The target was the transcription regulator PadR N-terminal domain-containing protein.

Target sequence: MIPLARLTPATVDVLRVLLDDGASVWGMLVIKRTGRPAGSVYPILERLEGAGWVASSWEPDTDRSGPRRRLYELTGDGAQAARSAVERFDAAALAKAPKTAKRPTAAAVRLSGAEARA

Starting nanobody, numbered sequentially rather than by an antibody scheme: QVQLVESGGGVVQPGRSLRLSCAASGFTSRYSISGWYRQAPGKQRELVASIFDSSGNTNYADSVKGRFTISRDNSKNTMYLQMNSLKPEDTAVYYCAKLVVPKPGLRILYWGQGTQVTVSS

Backbone model:
């Protein structure tokens, strides 16, 4: 399994979906749950598969008509790496949190690519 | 949405202990990482302890290692910071924080209003 050189927010979002489901998932479900476009999600899944983090398979050929769906799941090593990657990403976000401590308890800061403006 | 309330601060002599509590309420969501920050007068806020929801792994600033312990109640609605062997340099306002991930692609950091800890003779 190959470590990824860089983790984008989009890659982390895909990894969270794969970790949350614990089983193989259809690529369209990853698109729906991340809210990211297919043009972003599928290249990420391909890179994760090429690095050994993800394996894909075709759904079993049974009662459903039409083309079989391609399912994606974390490999054993991939799940371990994904948990570590998400943790490191979130720890970095915590370290970058706004330095002012005056915000009230109801205050929230969205930690995404947009949190740079906070 | 999450609301955080710190308690347990106070004035203590050097060498004594305090336990801070952080009660969370409101919308229940998946947490990723929780922690304690402190801000001393004239200084920037620093992260002193953190704990990951998934792994349970903890991290501590060098200045508090061996003296402070972060922990959680099984309910996951209350987080603690046990502060032993307190020193005057630990004097600060302490804030709890929680990074919440309600869904993939959305990360929200909540923090409380703080509790004062003063360590002096």
């Amino acid at each position: 399994m190959i470590p990824l050189a860089r983790l984008t927010p989009a890659t982390v979002d895909v990894l969270r979906v794969l970790l949350d489901d614990g089983a193989s998932v259809w690529g369209m479900l990853v698109i729906k749950r991340t809210g990211r476009p297919a043009g972003s999600v599928y290249p990420i899944l391909e890179r994760l598969e090429g690095a050994g983090w993800v394996a894909s398979s075709w759904e079993p050929d049974t009662d459903r008509s039409g083309p079989r769906r391609r399912l994606y799941e974390l490999t054993g090593d991939g799940a371990q790496a994904a948990r570590s990657a998400v943790e490191r990403f979130d720890a970095a976000a915590l370290a970058k949190a706004p330095k002012t401590a005056k915000r009230p308890t109801a205050a929230a800061v969205r930690l995404s690519g947009a949190e740079a403006r906070a | 949405q999450v609301q955080l309330v710190e308690s347990g601060g106070g004035v203590v002599q050097p060498g004594r202990s305090l336990r801070l509590s952080c009660a969370a309420s409101g919308f229940t969501s998946r947490y990723s990482i929780s922690g304690w920050y402190r801000q001393a007068p004239g200084k920037q806020r620093e992260l002193v302890a953190s704990i990951f929801d998934s792994s349970g792994n903890t991290n501590y600033a060098d200045s508090v290692k061996g003296r402070f312990t972060i922990s959680r109640d099984n309910s996951k609605n209350t987080m603690y910071l046990q502060m032993n062997s307190l020193k005057p340099e630990d004097t600060a306002v302490y804030y709890c924080a929680k990074l919440v991930v309600p869904k993939p692609g959305l990360r929200i950091l909540y923090w409380g209003q703080g509790t004062q800890v003063t360590v002096s003779s």

All structures and outcomes here were computed rather than measured, so read every effect on binding as a prediction.

Carrying p.Ser55Ala and p.Tyr110His, the binder was predicted to bind worse than the starting design, which remained the template (the best design so far). In CDR2, Ser55 had hydrogen-bonded to target Glu87, while framework Tyr110 had no consistent contact. The variant could not be placed reliably on the target. Losing the serine hydroxyl seemed the likelier cause, although the two changes were not separated.

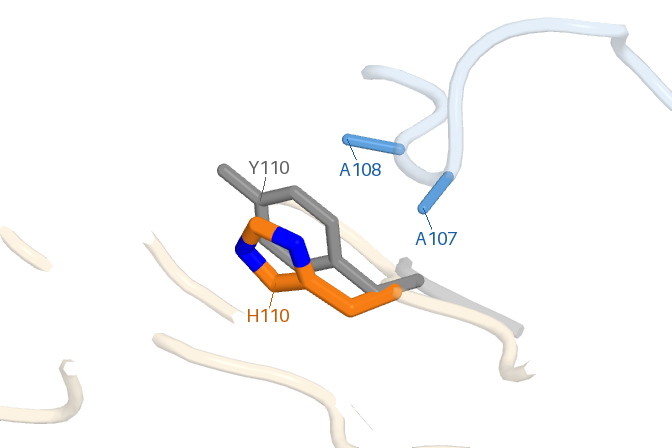
The p.Tyr110His change near target Ala107 and Ala108, with the old side chain in gray, the new one in orange and target residues in blue. Only one of the repeated predictions is pictured each time, with dashes for its possible hydrogen bonds; the description keeps to bonds found in a majority of the models.

The next step paired p.Phe52Ile with p.Ser55Gly and was expected to weaken the complex. Binder Phe52, also in CDR2, had rested against Glu87 and Ala91 on a target helix. Isoleucine replaced its flat ring with a branched chain, and glycine removed the hydroxyl that bonded to target Glu87. Either could have hurt, but no dependable binding geometry emerged to show how. The template stayed as it was.

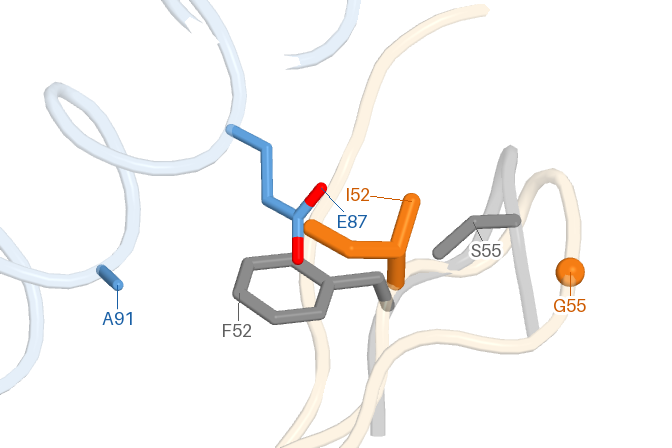
The p.Phe52Ile and p.Ser55Gly changes beside target Glu87 and Ala91.

In our computational screen, p.Phe52Asn was predicted to leave binding about the same, and it was not kept. Asn52 still lay against target Glu87 but no longer reached Ala91. Binder Tyr31 and Asn57 gained hydrogen bonds to target Asp20 and Glu87, respectively, while binder Ser32 lost its bond to target Asp90. These gains and losses may have roughly canceled.

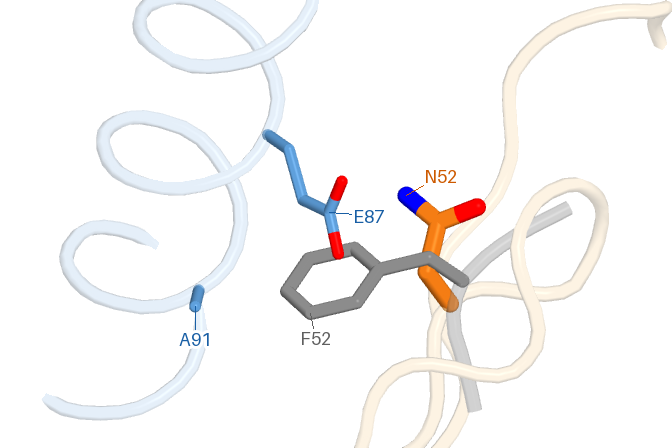
The p.Phe52Asn change with target Glu87 and Ala91.

The modeled interaction between the target and the p.Gly105Arg variant suffered, so the glycine stayed. This CDR3 residue had used its backbone to hydrogen-bond to target Asp13. An arginine near an aspartate might look attractive, yet the variant had no trustworthy placement. Glycine permits tight turns and close approaches, and the loop may have needed one of those more than an extra charge.

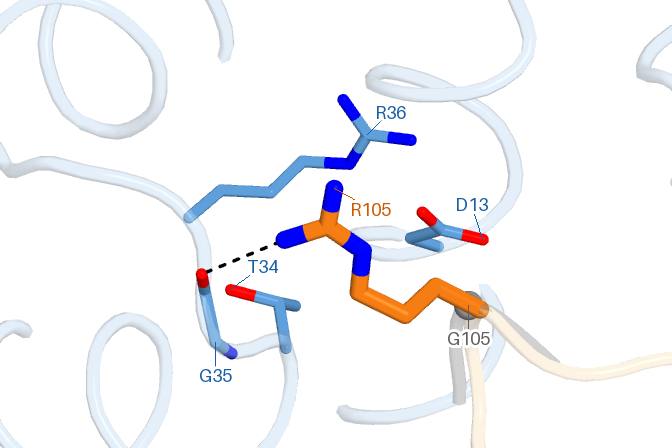
The p.Gly105Arg change near target Asp13, Thr34, Gly35 and Arg36.

With p.Arg107Tyr, the binder was predicted to bind much like the template, which was retained. In CDR3, Arg107 had formed a salt bridge with target Asp13, leaned on Phe89 and Leu111, and bonded to the Leu111 backbone, but it also sat near the target's positive Arg16. Tyrosine instead hydrogen-bonded to target Arg16 and Asp90 and nestled against Phe89, Ala93 and Leu111. Some packing was added elsewhere, and binder Ser32 lost its bond to target Asp90. The new contacts and relief from repulsion plausibly made up for the lost salt bridge.

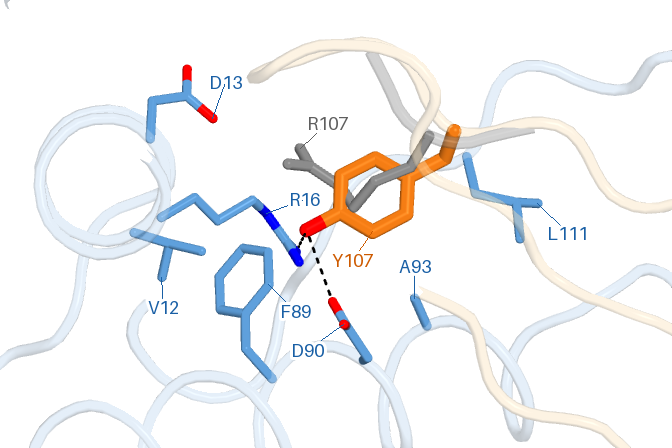
The p.Arg107Tyr change among target Asp13, Arg16, Phe89, Asp90, Ala93 and Leu111.

Together, p.Leu106Met and p.Arg107Lys were expected to weaken the complex greatly, and both were dropped. Binder Leu106 had only grazed target Arg110, whereas Arg107 had engaged target Asp13, Phe89 and Leu111. Lysine kept the positive charge but lacked arginine's flat, hydrogen-bonding tip, so it may have preserved the repulsion from target Arg16 with less compensation. With no reliable model of the variant, the size of the loss went unexplained.

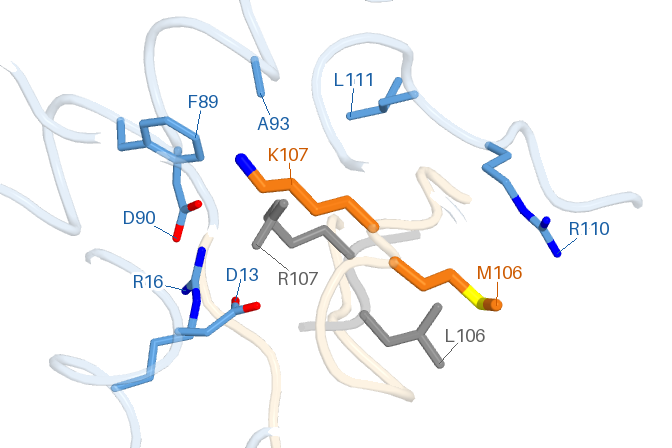
The p.Leu106Met and p.Arg107Lys changes with target Asp13, Arg16, Phe89, Arg110 and Leu111.

In the screen, p.Phe52Tyr with p.Leu99Arg was predicted to strengthen binding, and this variant became the template. Tyr52 still touched target Glu87, exchanged contact with Ala91 for Asp90, and hydrogen-bonded to that aspartate. In CDR3, Leu99 had merely rested against target Asp90; Arg99 formed a salt bridge with it and lay along target Leu94 and Leu111, although close to the like-charged Arg16. Binder Tyr31 gained contacts with target Arg16 and Asp20, while Ser32 lost its bond to target Asp90. Better polar partners for Asp90 probably helped, but this step could not divide the credit.

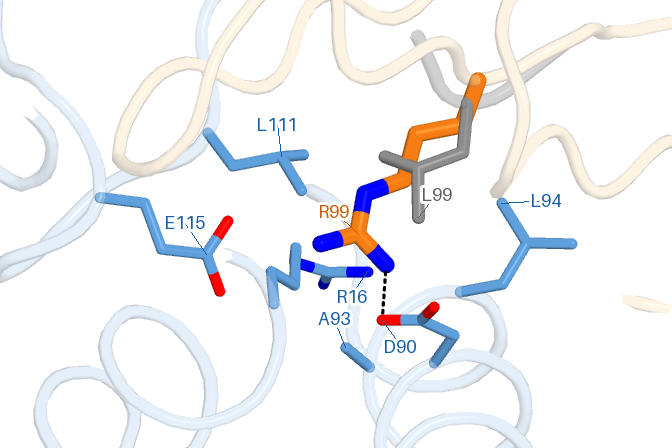
The p.Leu99Arg change among target Arg16, Asp90, Ala93, Leu94, Leu111 and Glu115.

The computed interaction between the target and the p.Tyr31Phe variant benefited, and the change joined the template. In CDR1, Tyr31 had contacted target Arg16, Leu19 and Asp20, with a hydrogen bond to Asp20. Phenylalanine gave up that bond, kept the packing and also reached target Val86. Elsewhere, binder Pro104 gained contact with target Thr34, while binder Asn57 and Arg107 stopped packing against target Glu87 and Leu111, respectively. The leucine and valine patch apparently suited a wholly nonpolar ring better than one tipped with a hydroxyl.

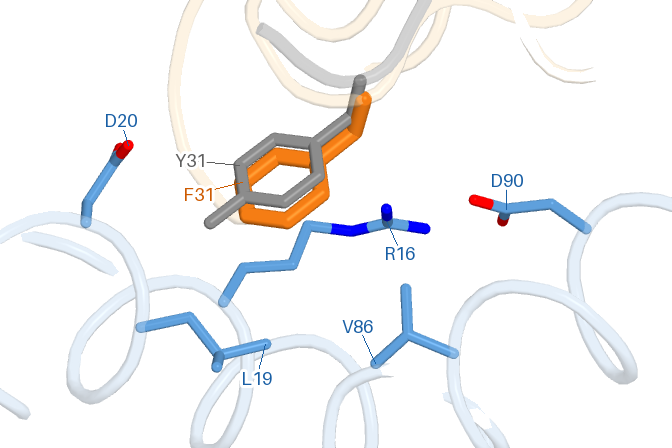
The p.Tyr31Phe change with target Arg16, Leu19, Asp20, Val86 and Asp90.

Carrying p.Phe31Ser and p.Val101Glu, the binder was predicted to bind far worse than the template, and neither change was kept. Serine removed the ring that had covered target Leu19 and Val86. Binder Val101 had leaned on target Arg16, where a glutamate could in principle form a salt bridge, but no credible bound arrangement was found. Lost nonpolar packing at either position may have been responsible.

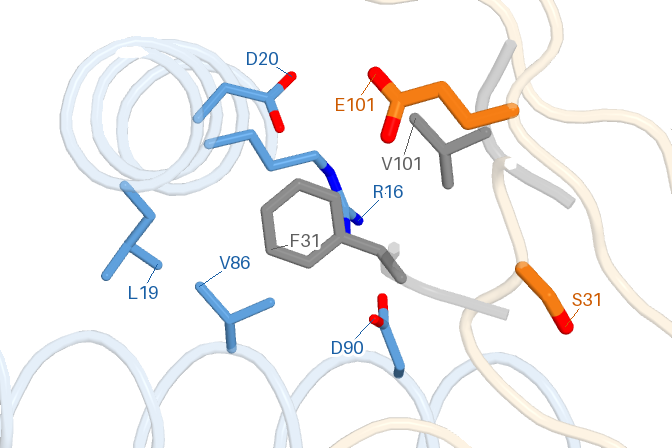
The p.Phe31Ser and p.Val101Glu variant laid onto the template's pose, with target Arg16, Leu19, Asp20, Val86 and Asp90.

On its own, p.Phe31Asn was expected to weaken the complex severely, so Phe31 stayed. Its ring had spanned target Arg16, Leu19, Asp20 and Val86, a surface that a short polar amide would struggle to cover. The variant's contacts were too uncertain to describe, but this single change supported the idea that binder position 31 needed a large hydrophobic side chain.

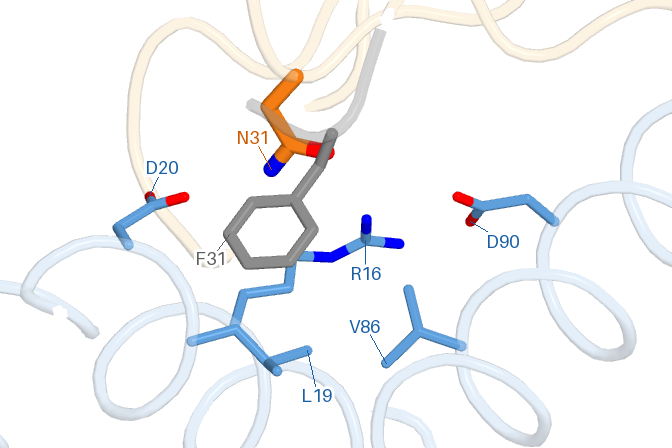
The p.Phe31Asn change beside target Arg16, Leu19, Asp20, Val86 and Asp90.

Our calculations on p.Arg107Gly predicted stronger binding, and it was carried forward. By then, binder Arg107 still paired with target Asp13 but had lost its earlier packing and sat near both Arg16 and Arg36 of the target. Glycine only brushed target Arg110, and the binder shifted position. Its framework Gln44 and Arg45 gained contacts with target Lys99 and its Arg99 reached target Ala93, while its Pro104 left target Val17. Removing a positive charge from positive surroundings, along with the reseating, probably outweighed the salt bridge. Tyrosine had also removed that charge, without a net gain, but in a template where Arg107 still packed well and binder Arg99 was absent.

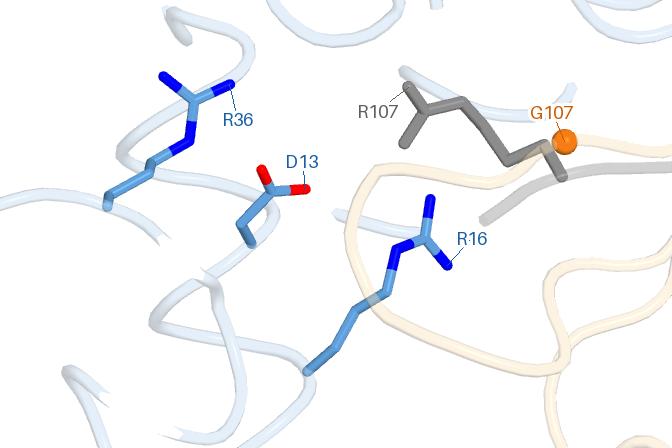
The p.Arg107Gly change near target Asp13, Arg16 and Arg36.

For the p.Pro104His variant, the predicted interaction with the target suffered badly, and the template was unchanged. Binder Pro104 had sat against target Asp13 and Thr34, right beside the backbone hydrogen bond made by binder Gly105. The histidine variant gave no convincing complex. Proline restricts the backbone, so replacing it may have loosened the CDR3 tip as well as spoiling a compact fit.

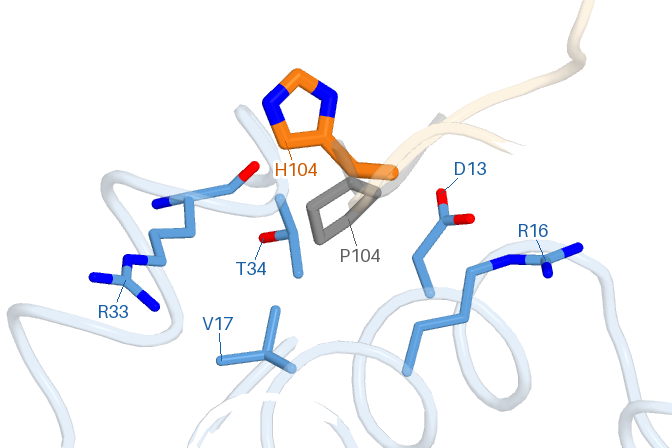
The p.Pro104His change with target Asp13, Arg16, Val17, Arg33 and Thr34.

Bearing p.Ser50Arg, the binder was computed to bind much worse than the template, so the serine was retained. Ser50 in CDR2 had made only glancing contact with target Leu94, which was already surrounded by binder Ile33, Tyr37, Leu47 and Arg99. Where the arginine would sit remained unresolved, but a long charged chain probably fit poorly in this crowded, largely nonpolar spot.

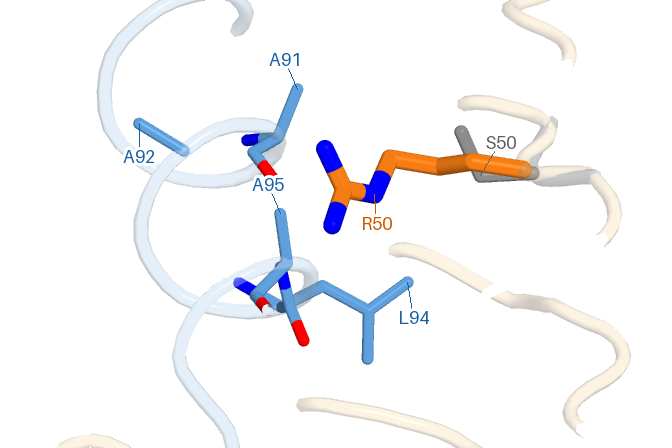
The p.Ser50Arg variant laid onto the template's pose, with target Ala91, Ala92, Leu94 and Ala95.

The combination of p.Phe31Glu and p.Ser50Met was expected to weaken the complex sharply and was set aside. Glutamate put a negative charge where the binder's ring had met target Arg16, Leu19 and Val86, with the target's acidic Asp20 and Asp90 nearby. Methionine added bulk where serine had just reached target Leu94. The variant could not be positioned with confidence. Losing the ring might have been enough, judging from p.Phe31Asn, so methionine's own effect stayed unknown.

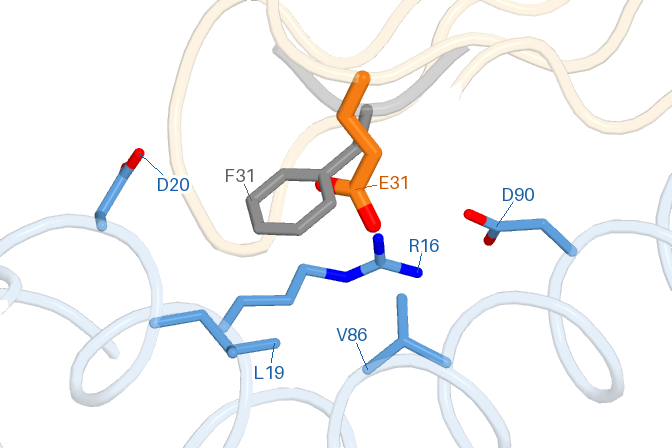
The p.Phe31Glu change, with the variant laid onto the template's pose, among target Arg16, Leu19, Asp20, Val86 and Asp90.

In our computational screen, the reversion p.Tyr52Phe was predicted to weaken binding, and tyrosine was kept. Phe52 returned to target Glu87 and Ala91, losing both the packing and the hydrogen bond with Asp90. Binder Ile33 also lost contact with target Asp90, and binder Gln44 its bond to target Lys99. This step isolated the hydroxyl and suggested that Tyr52 had contributed to the earlier paired gain, though Arg99 was never tested alone.

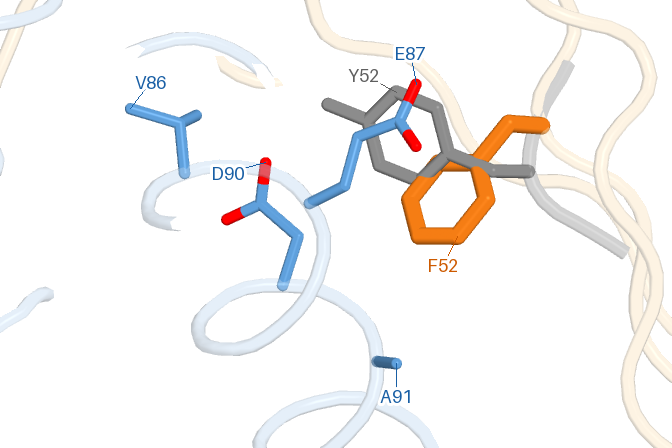
The p.Tyr52Phe change beside target Val86, Glu87, Asp90 and Ala91.

The modeled interaction between the target and the p.Ser55Val variant suffered heavily, and serine stayed. Binder Ser55 had hydrogen-bonded to target Glu87, which valine's side chain could not do, and no reliable bound structure emerged. Alanine and glycine here had also appeared in poorer variants, each alongside another change. All three results fit a need for the hydroxyl, with valine perhaps adding the cost of nonpolar bulk beside a carboxylate.

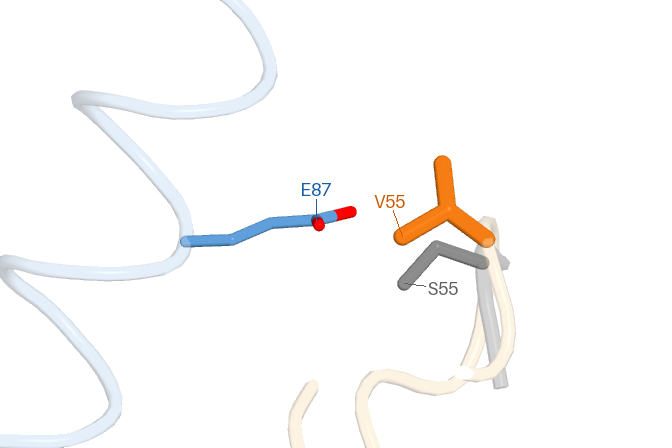
The p.Ser55Val change next to target Glu87.

The best design overall carried p.Tyr31Phe, p.Phe52Tyr, p.Leu99Arg and p.Arg107Gly. It was predicted to bind far better than the start, with moderate confidence in its modeled interface.

Final sequence: QVQLVESGGGVVQPGRSLRLSCAASGFTSRFSISGWYRQAPGKQRELVASIYDSSGNTNYADSVKGRFTISRDNSKNTMYLQMNSLKPEDTAVYYCAKRVVPKPGLGILYWGQGTQVTVSS

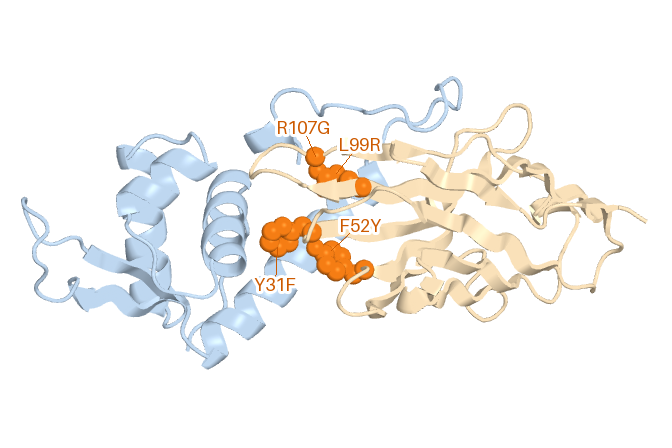
The whole final complex, with the target in pale blue, the binder in pale orange and side chains that differ from the start as orange spheres.

Taken together, the predictions favored a binder that matched both the acidic and the nonpolar parts of the target's helices. At binder position 31, that meant a nonpolar aromatic ring against target Arg16, Leu19 and Val86. Target Glu87 and Asp90 were best served by polar partners: the hydroxyls of binder Ser55 and Tyr52, with less direct evidence for Asn57 and Arg99. Binder Ile33, Tyr37 and Leu47 enclosed target Leu94, and framework Gln44, Arg45 and Trp111 met the target loop beyond it, although none of these was varied.

The predictions also favored a small serine at binder position 50 and a compact CDR3 tip, with Pro104 and Gly105 against target Asp13 and glycine at 107. They argued against small polar or acidic residues at 31, a long charged chain at 50, losing the hydroxyl at 52 or 55, and a poorly packed positive charge at 107 near target Arg16 and Arg36.